The target was a Sphingomonas protein of the peptidase inhibitor I78 family, possibly a single domain of it.

Target sequence: MAAAVLLSGCATGTSGSSSAEGAMCNANAAEKFVGRPLEGNQEAAQRAAAARVVRTYITGSALTMDFRQDRLNIETTPEGIITQVSCG

Starting nanobody: EVQLVESGGGLVQAGGSLRLSCAASGFPLSINLVTWYRQAPGKEREWVAAISPGGTTNYADSVKGRFTISRDNSKNTVYLQMNSLKPEDTAVYYCNVFRRLSKDLAVDYWGQGTQVTVSS

Predicted complex (target, then binder):
């Protein structure tokens, strides 16, 4: 039976990026977003970095130790202000 | 002890200008992200402008072109020049400094705020 409808909302990070293919993340291109709120700026920062995926975190949060060359990492303050960006 | 002190607020007619100051003691502002926020009565605190350690400035759309954030390292002070003021700019303005102490530890410092009132 089509309970498969429950699958629909699952996609974590369904940010709809159409950026270049994943090997090209460029954090320097997103540096201009440092100091802006993450709200309303996440997709623009992702596009500027050409990243396929984004991970956000507050300073001091535990992060997985995996490296993804197509991922933009965005650090924020507790108030949600972007403090640094990196690829990995 | 670390302190941030805002000053420069006051009452001004619409179309006028004010320059706010955020002076720090106990640590240098030059290597920290400094942000101005404002809070009008009955509203949530709103981000206004920021200057990064690298000198990159960013502004809320509502103030872009009218407000300018700058830093004078010799005085350990960040300024917010506010031109073409509107009644909608009426708020208490707060200076916030995000100070990183290590890769995993940061402290936010807040000033007590300075009142800006723009009369129509």
């Amino acid at each position: 039976m089509a309970a498969a409808v429950l699958l629909s909302g699952c996609a974590t990070g369904t940010s709809g990026s159409s950026s270049a293919e994943g090997a090209m993340c460029n954090a320097n291109a997103a540096e201009k977003f440092v100091g802006r709120p993450l709200e309303g700026n996440q997709e623009a920062a992702q596009r500027a970095a050409a990243a396929r995926v984004v991970r956000t975190y507050i300073t001091g949060s535990a992060l997985t130790m995996d490296f993804r060359q197509d991922r933009l990492n965005i650090e924020t303050t507790p108030e949600g202000i972007i403090t640094q960006v990196s690829c990995g | 002890e670390v302190q941030l002190v805002e000053s420069g607020g006051g009452l001004v007619q619409a179309g006028g200008s004010l320059r706010l100051s955020c002076a720090a003691s106990g640590f240098p502002l030059s290597i920290n992200l400094v942000t101005w926020y404002r809070q009008a009565p009955g509203k949530e605190r709103e981000w206004v402008a920021a200057i990064s350690p690298g000198g990159t400035t960013n502004y809320a759309d509502s103030v872009k072109g009218r407000f300018t954030i700058s830093r004078d390292n010799s005085k350990n002070t960040v300024y917010l020049q506010m031109n073409s003021l509107k009644p909608e700019d009426t708020a208490v303005y707060y200076c916030n400094v995000f100070r990183r102490l290590s890769k995993d530890l940061a402290v936010d410092y807040w000033g007590q705020g300075t009142q800006v009132t723009v009369s129509s």

The site combined a helix and loop (E31 to P37), a strand region (E75 to Q84) and a loop at T59 and G60. Nanobody W47 and CDR2 met the first patch, while CDR3 reached the other two. Numbering is sequential along each chain, not by an antibody scheme. All structures and effects were computed by prediction, and none was measured.

Mutations always refer to the nanobody, and each step was built on and compared with the running best.

## Step 1

N58→Y + F98→T was expected to reduce affinity sharply. In CDR2, N58 had hydrogen-bonded to target R36 and the backbone of K32 and V34. In CDR3, F98 had rested on target T59, T77 and T83. The variant could not be placed reliably, so neither mutation could be singled out.

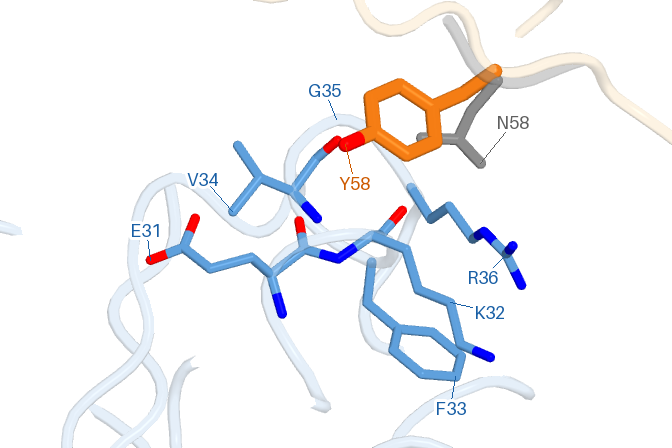
N58→Y laid onto the earlier pose near target E31 to R36, with the old side chain gray, the new one orange and the target blue. Throughout, dashed lines are the polar contacts of just the one model drawn; the discussion ignores those that don't recur across predictions.

## Step 2

A large drop in affinity was predicted for N58→I + K103→Y. Again no dependable pose emerged. K103 in CDR3 had only grazed target T59, so the likelier cause was isoleucine's inability to make the side-chain hydrogen bonds of N58.

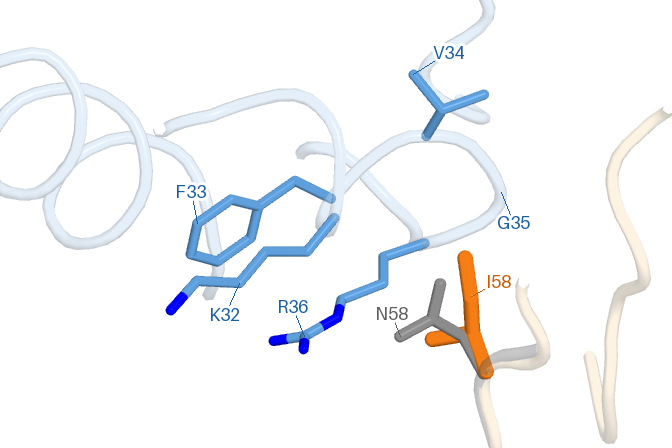
N58→I laid onto the earlier pose near target K32 to R36.

## Step 3

D104→N + D108→S, both in CDR3, was expected to enhance affinity and became the running best. D108 had sat close to target E79, and neutral serine plausibly relieved that repulsion. N104 brushed target T59 and G60 as the aspartate had.

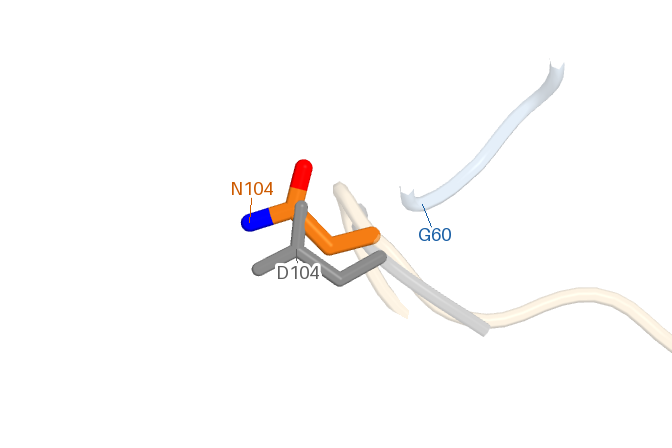
D104→N beside target G60.

## Step 4

S52→R + S108→A was expected to reduce affinity greatly. In CDR2, S52 had hardly reached target V34, whereas arginine leaned on it and gained a salt bridge and backbone hydrogen bond with target E31. A108 lost serine's faint contact with target E79. These contacts did not explain the loss.

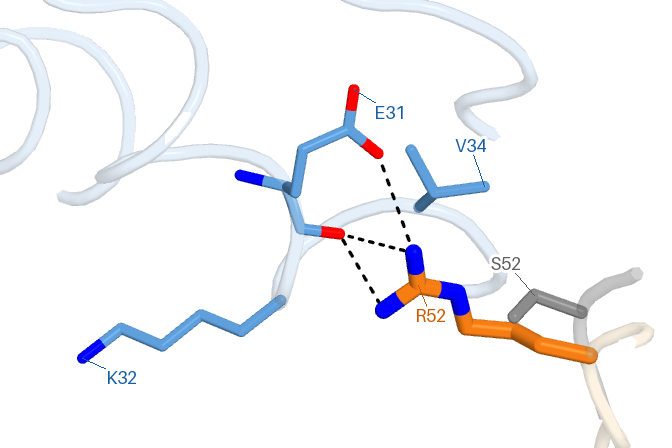
S52→R with target E31, K32 and V34.

## Step 5

T56→W + F98→N + N104→V + L105→Y left expected affinity about unchanged and was not kept. N98 gave up most of the ring's packing, but W56 in CDR2 extended from target K32 to E31, and V104 made a backbone hydrogen bond with target G60. Gains and losses may have cancelled.

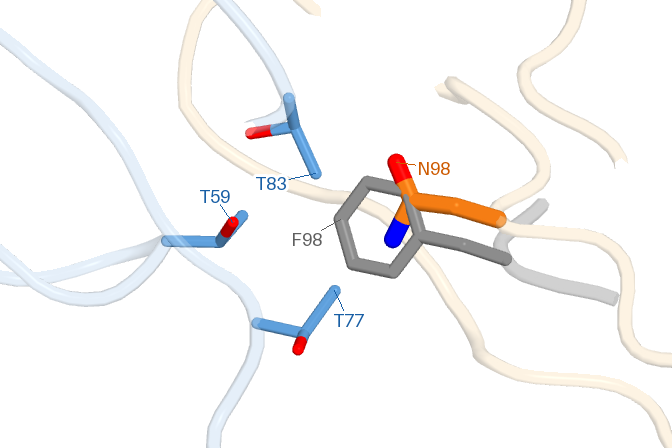
F98→N with target T59, T77 and T83.

## Step 6

For T56→Q + F98→H + R100→H + A106→S, the prediction was much weaker binding. The pose was uncertain. A mostly neutral histidine would poorly replace the salt bridge from R100 in CDR3 to target E75, though the other mutations could have contributed.

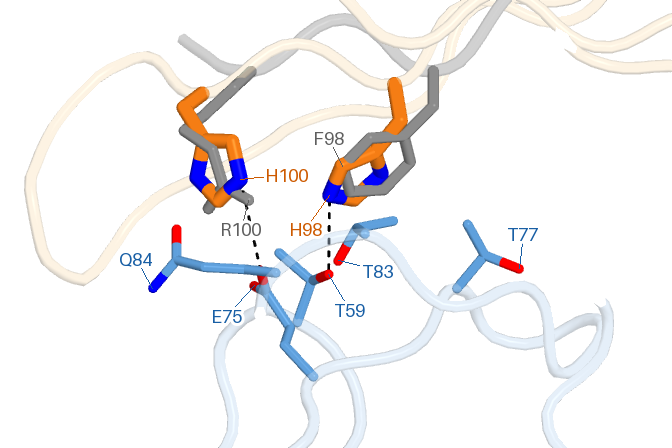
F98→H + R100→H near target T59, E75, T77, T83 and Q84.

## Step 7

A50→D + N58→R + R100→Y + S108→K was expected to reduce affinity severely. No trustworthy pose resulted. The set put a charge where A50 in CDR2 had lain against target G35, brought arginine near target R36 and removed the partner of target E75, all plausible costs.

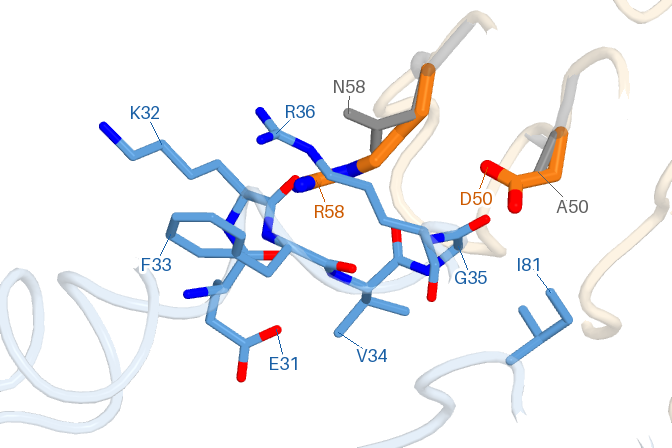
N58→R + A50→D laid onto the earlier pose near target E31 to R36 and I81.

## Step 8

Affinity was expected to fall with L33→W + S52→M + N58→L + N104→L. W33 in CDR1, M52 and L58 all crowded around target G35. The hydrogen bonds of N58 vanished, as did the W47 hydrogen bond and A50 contact with that glycine. Added hydrophobic contact apparently did not compensate.

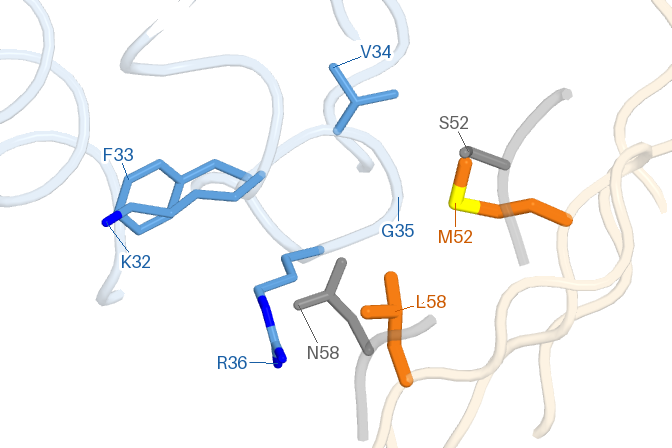
N58→L + S52→M along target K32 to R36.

## Step 9

S52→I + F98→Y + R100→K + N104→Q was predicted to leave affinity much the same and was set aside. Y98 hydrogen-bonded to target T59, K100 kept the bridge to target E75 and bonded to Q84, and I52 rested on target V34. However, W47 lost its hydrogen bond to target G35 and A50 its contact there, perhaps offsetting the gains.

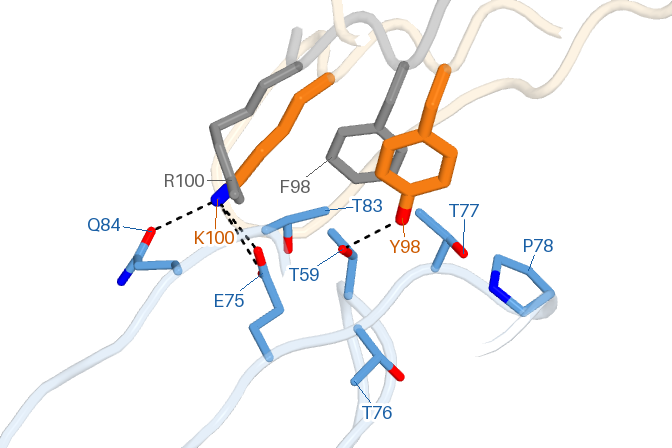
F98→Y + R100→K with target T59, E75 to P78, T83 and Q84.

## Step 10

F98→S + S108→H was expected to reduce affinity. Serine only skimmed target T77 and T83, and the pose shifted. H108 settled against target T77 and P78 but seemingly could not make up for the missing ring.

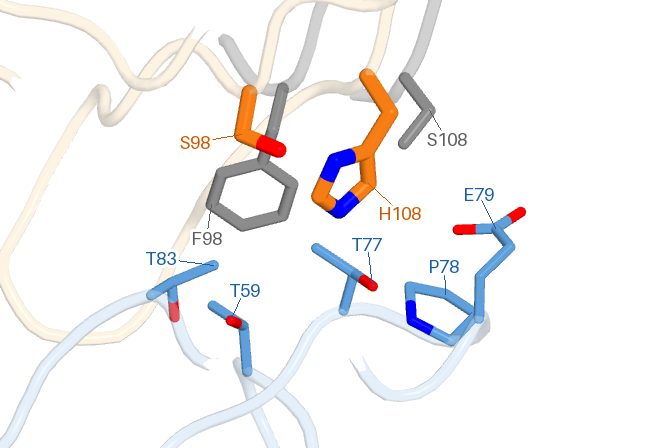
F98→S + S108→H with target T59, T77 to E79 and T83.

## Step 11

T56→V + F98→Y was expected to enhance affinity and took over as the running best. Tyrosine retained phenylalanine's packing, reached target P78 and hydrogen-bonded to target T59. V56 lay against target K32 as threonine had. The hydroxyl was an attractive explanation, although it was not tested alone.

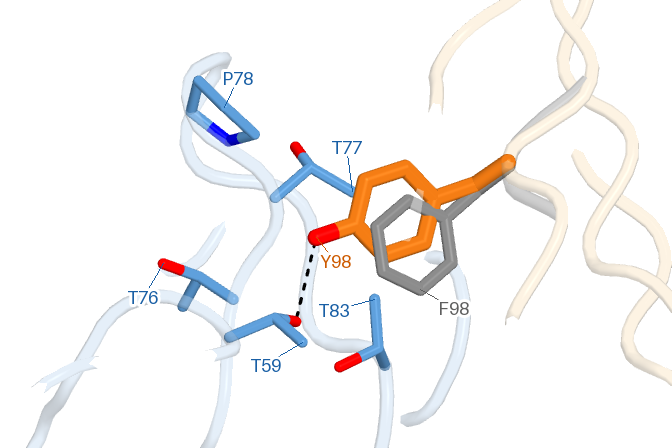
F98→Y with target T59, T76 to P78 and T83.

## Step 12

A steep loss of affinity was predicted for A50→V + V56→L. The variant had no reliable placement. Both mutations enlarged side chains already touching target G35 and K32, respectively, and since position 56 had accepted tryptophan in step 5, crowding at position 50 seemed likelier.

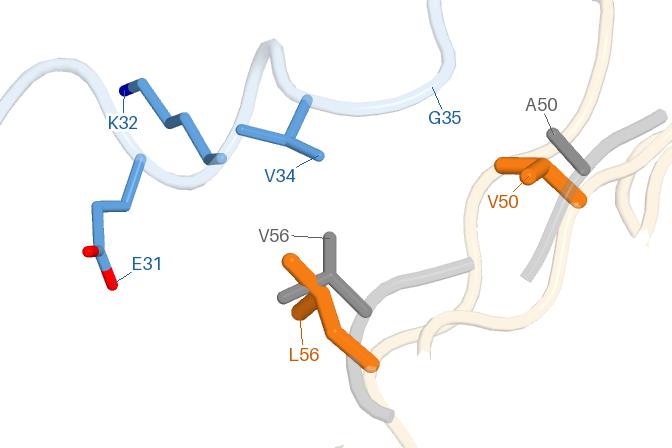
V56→L + A50→V near target E31, K32, V34 and G35.

## Step 13

S52→F + R100→K was expected to reduce affinity heavily. The pose was unresolved. Lysine had preserved the bridge to target E75 in step 9, so suspicion fell on the bulky ring beside target V34.

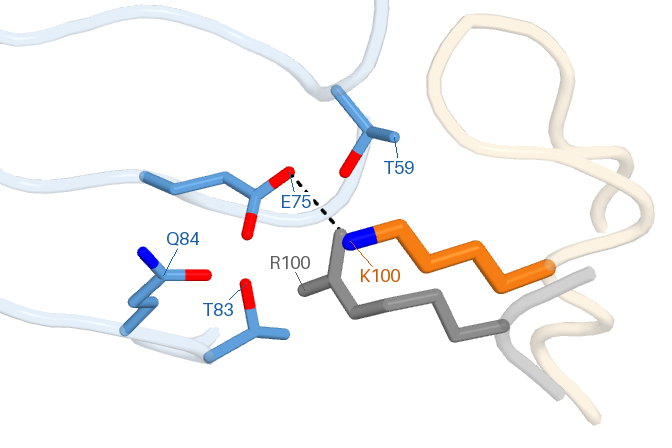
R100→K near target T59, E75, T83 and Q84.

## Step 14

With V34→T + T57→I + K103→P + L105→Q, affinity was expected to rise, making this the running best. Nanobody positions 34 (CDR1) and 57 (CDR2) had no steady target contact before or after, and 103 and 105 still only brushed target T59. Contacts did not explain the gain, though proline may have stiffened CDR3.

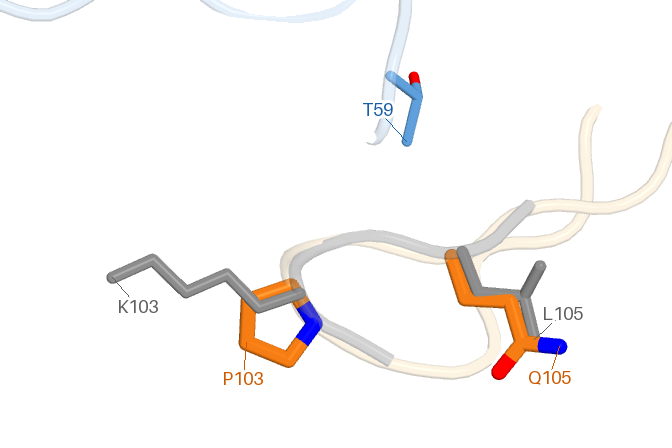
K103→P + L105→Q beside target T59.

## Step 15

L33→M + S52→N + Y98→Q + N104→S was expected to reduce affinity substantially. Of tyrosine's contacts, Q98 kept only target T77. M33 gained packing with target I81 and T83, and N52 with target V34, apparently without compensating.

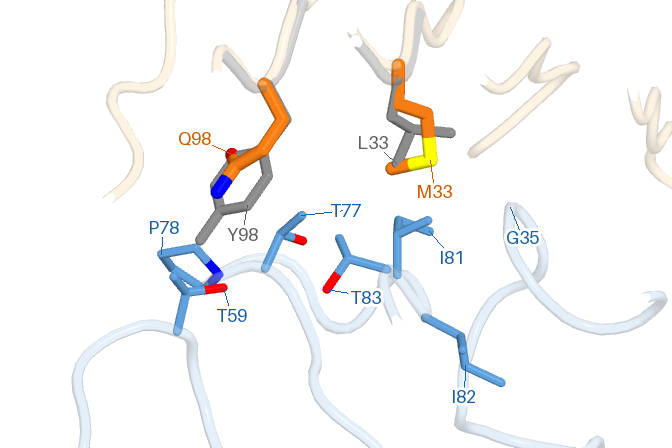
Y98→Q + L33→M with target G35, T59, T77, P78 and I81 to T83.

## Step 16

Much lower affinity was predicted for S52→N + Y98→F. Phenylalanine lost the hydrogen bond to target T59 and the contact with P78. N52 gained a bond to the backbone of target V34, yet may have carried its own cost in this close-fitting patch.

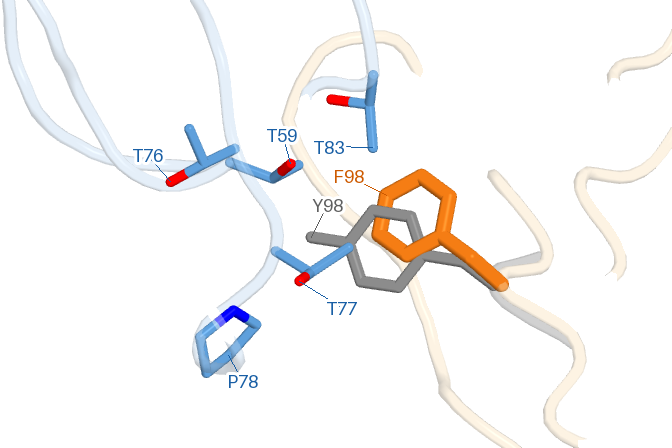
Y98→F with target T59, T76 to P78 and T83.

## Step 17

V56→I + Y98→F + P103→K + S108→D was expected to reduce affinity. Position 98 again lost its hydrogen bond and its contact with target P78, while I56 added contact with target E31. The restored D108 grazed target T77 and P78, with no evident repulsion from E79.

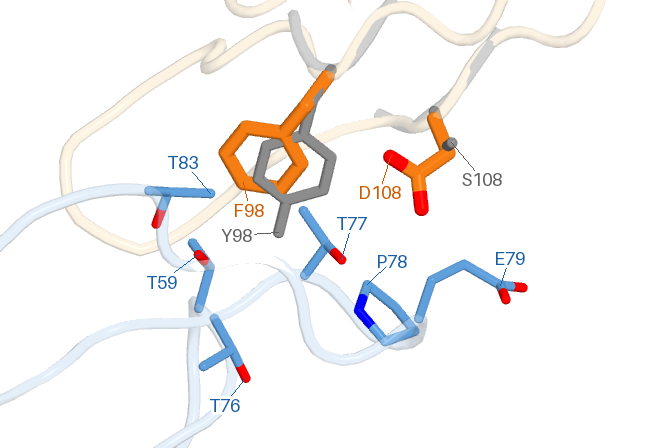
Y98→F + S108→D with target T59, T76 to E79 and T83.

## Step 18

S52→D + N58→Q + Y98→F + R100→K was expected to cut affinity sharply. Q58 preserved asparagine's hydrogen bonds, and K100 the salt bridge. But F98 lacked the bond to target T59, V56 left target K32, and nanobody K64 approached the like-charged target R36, suggesting a poorer overall fit.

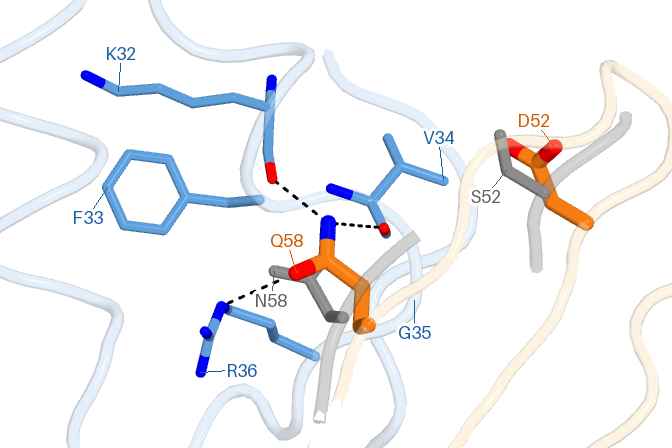
N58→Q + S52→D along target K32 to R36.

## Step 19

Q105→Y + A106→N was expected to reduce affinity greatly. Y105, like glutamine, only grazed target T59. N106 moved in to hydrogen-bond with that threonine, while Y98 stopped packing against it, so the two may have competed for space.

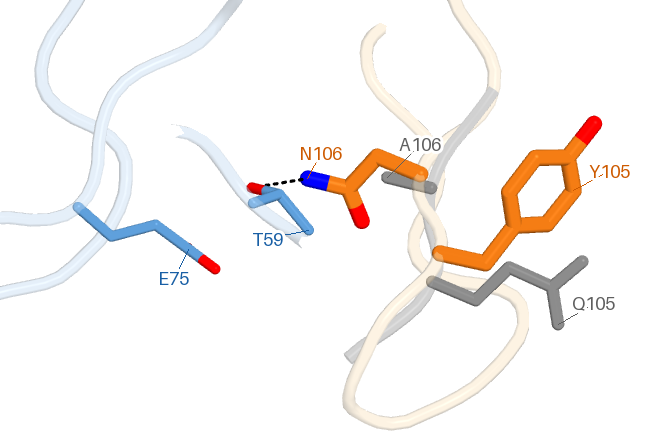
A106→N + Q105→Y near target T59 and E75.

## What the target wants

The best design came from step 14 and carried V34→T + T56→V + T57→I + F98→Y + K103→P + D104→N + L105→Q + D108→S. It was expected to bind far more strongly than the start, with a moderately confident interface.

Final sequence: EVQLVESGGGLVQAGGSLRLSCAASGFPLSINLTTWYRQAPGKEREWVAAISPGGVINYADSVKGRFTISRDNSKNTVYLQMNSLKPEDTAVYYCNVYRRLSPNQAVSYWGQGTQVTVSS

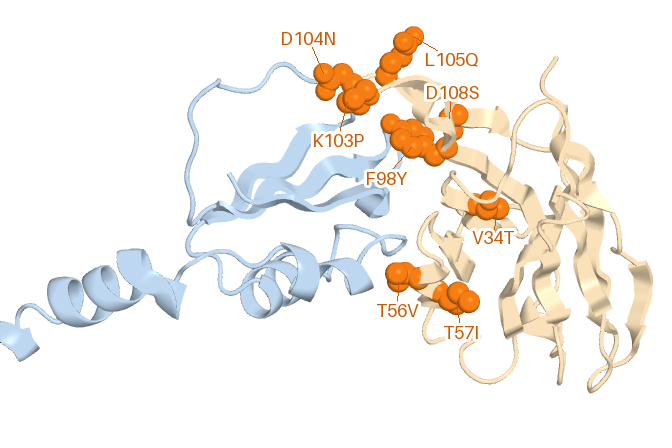
The final complex, with the target pale blue, the nanobody pale orange and side chains differing from the start as orange spheres.

The predictions favored a close fit around target G35. There, nanobody W47 bonded to the backbone and covered R36, P37 and I81, small A50 sat against the glycine, and N58 supplied hydrogen bonds. Valine at 56 suited the contact with target K32. On the strand side, they favored tyrosine at 98 across target T59, T77, P78 and T83, a positive residue at 100 for target E75, and W110 with a neutral S108 beside target E79.

They disfavored variants that replaced N58, enlarged A50 or A106, or removed the charge at 100. Serine remained the safest choice at 52, where only isoleucine appeared without a net predicted loss. Because mutations always came in groups, these preferences were inferences, and extra hydrogen bonds or salt bridges did not guarantee higher predicted affinity.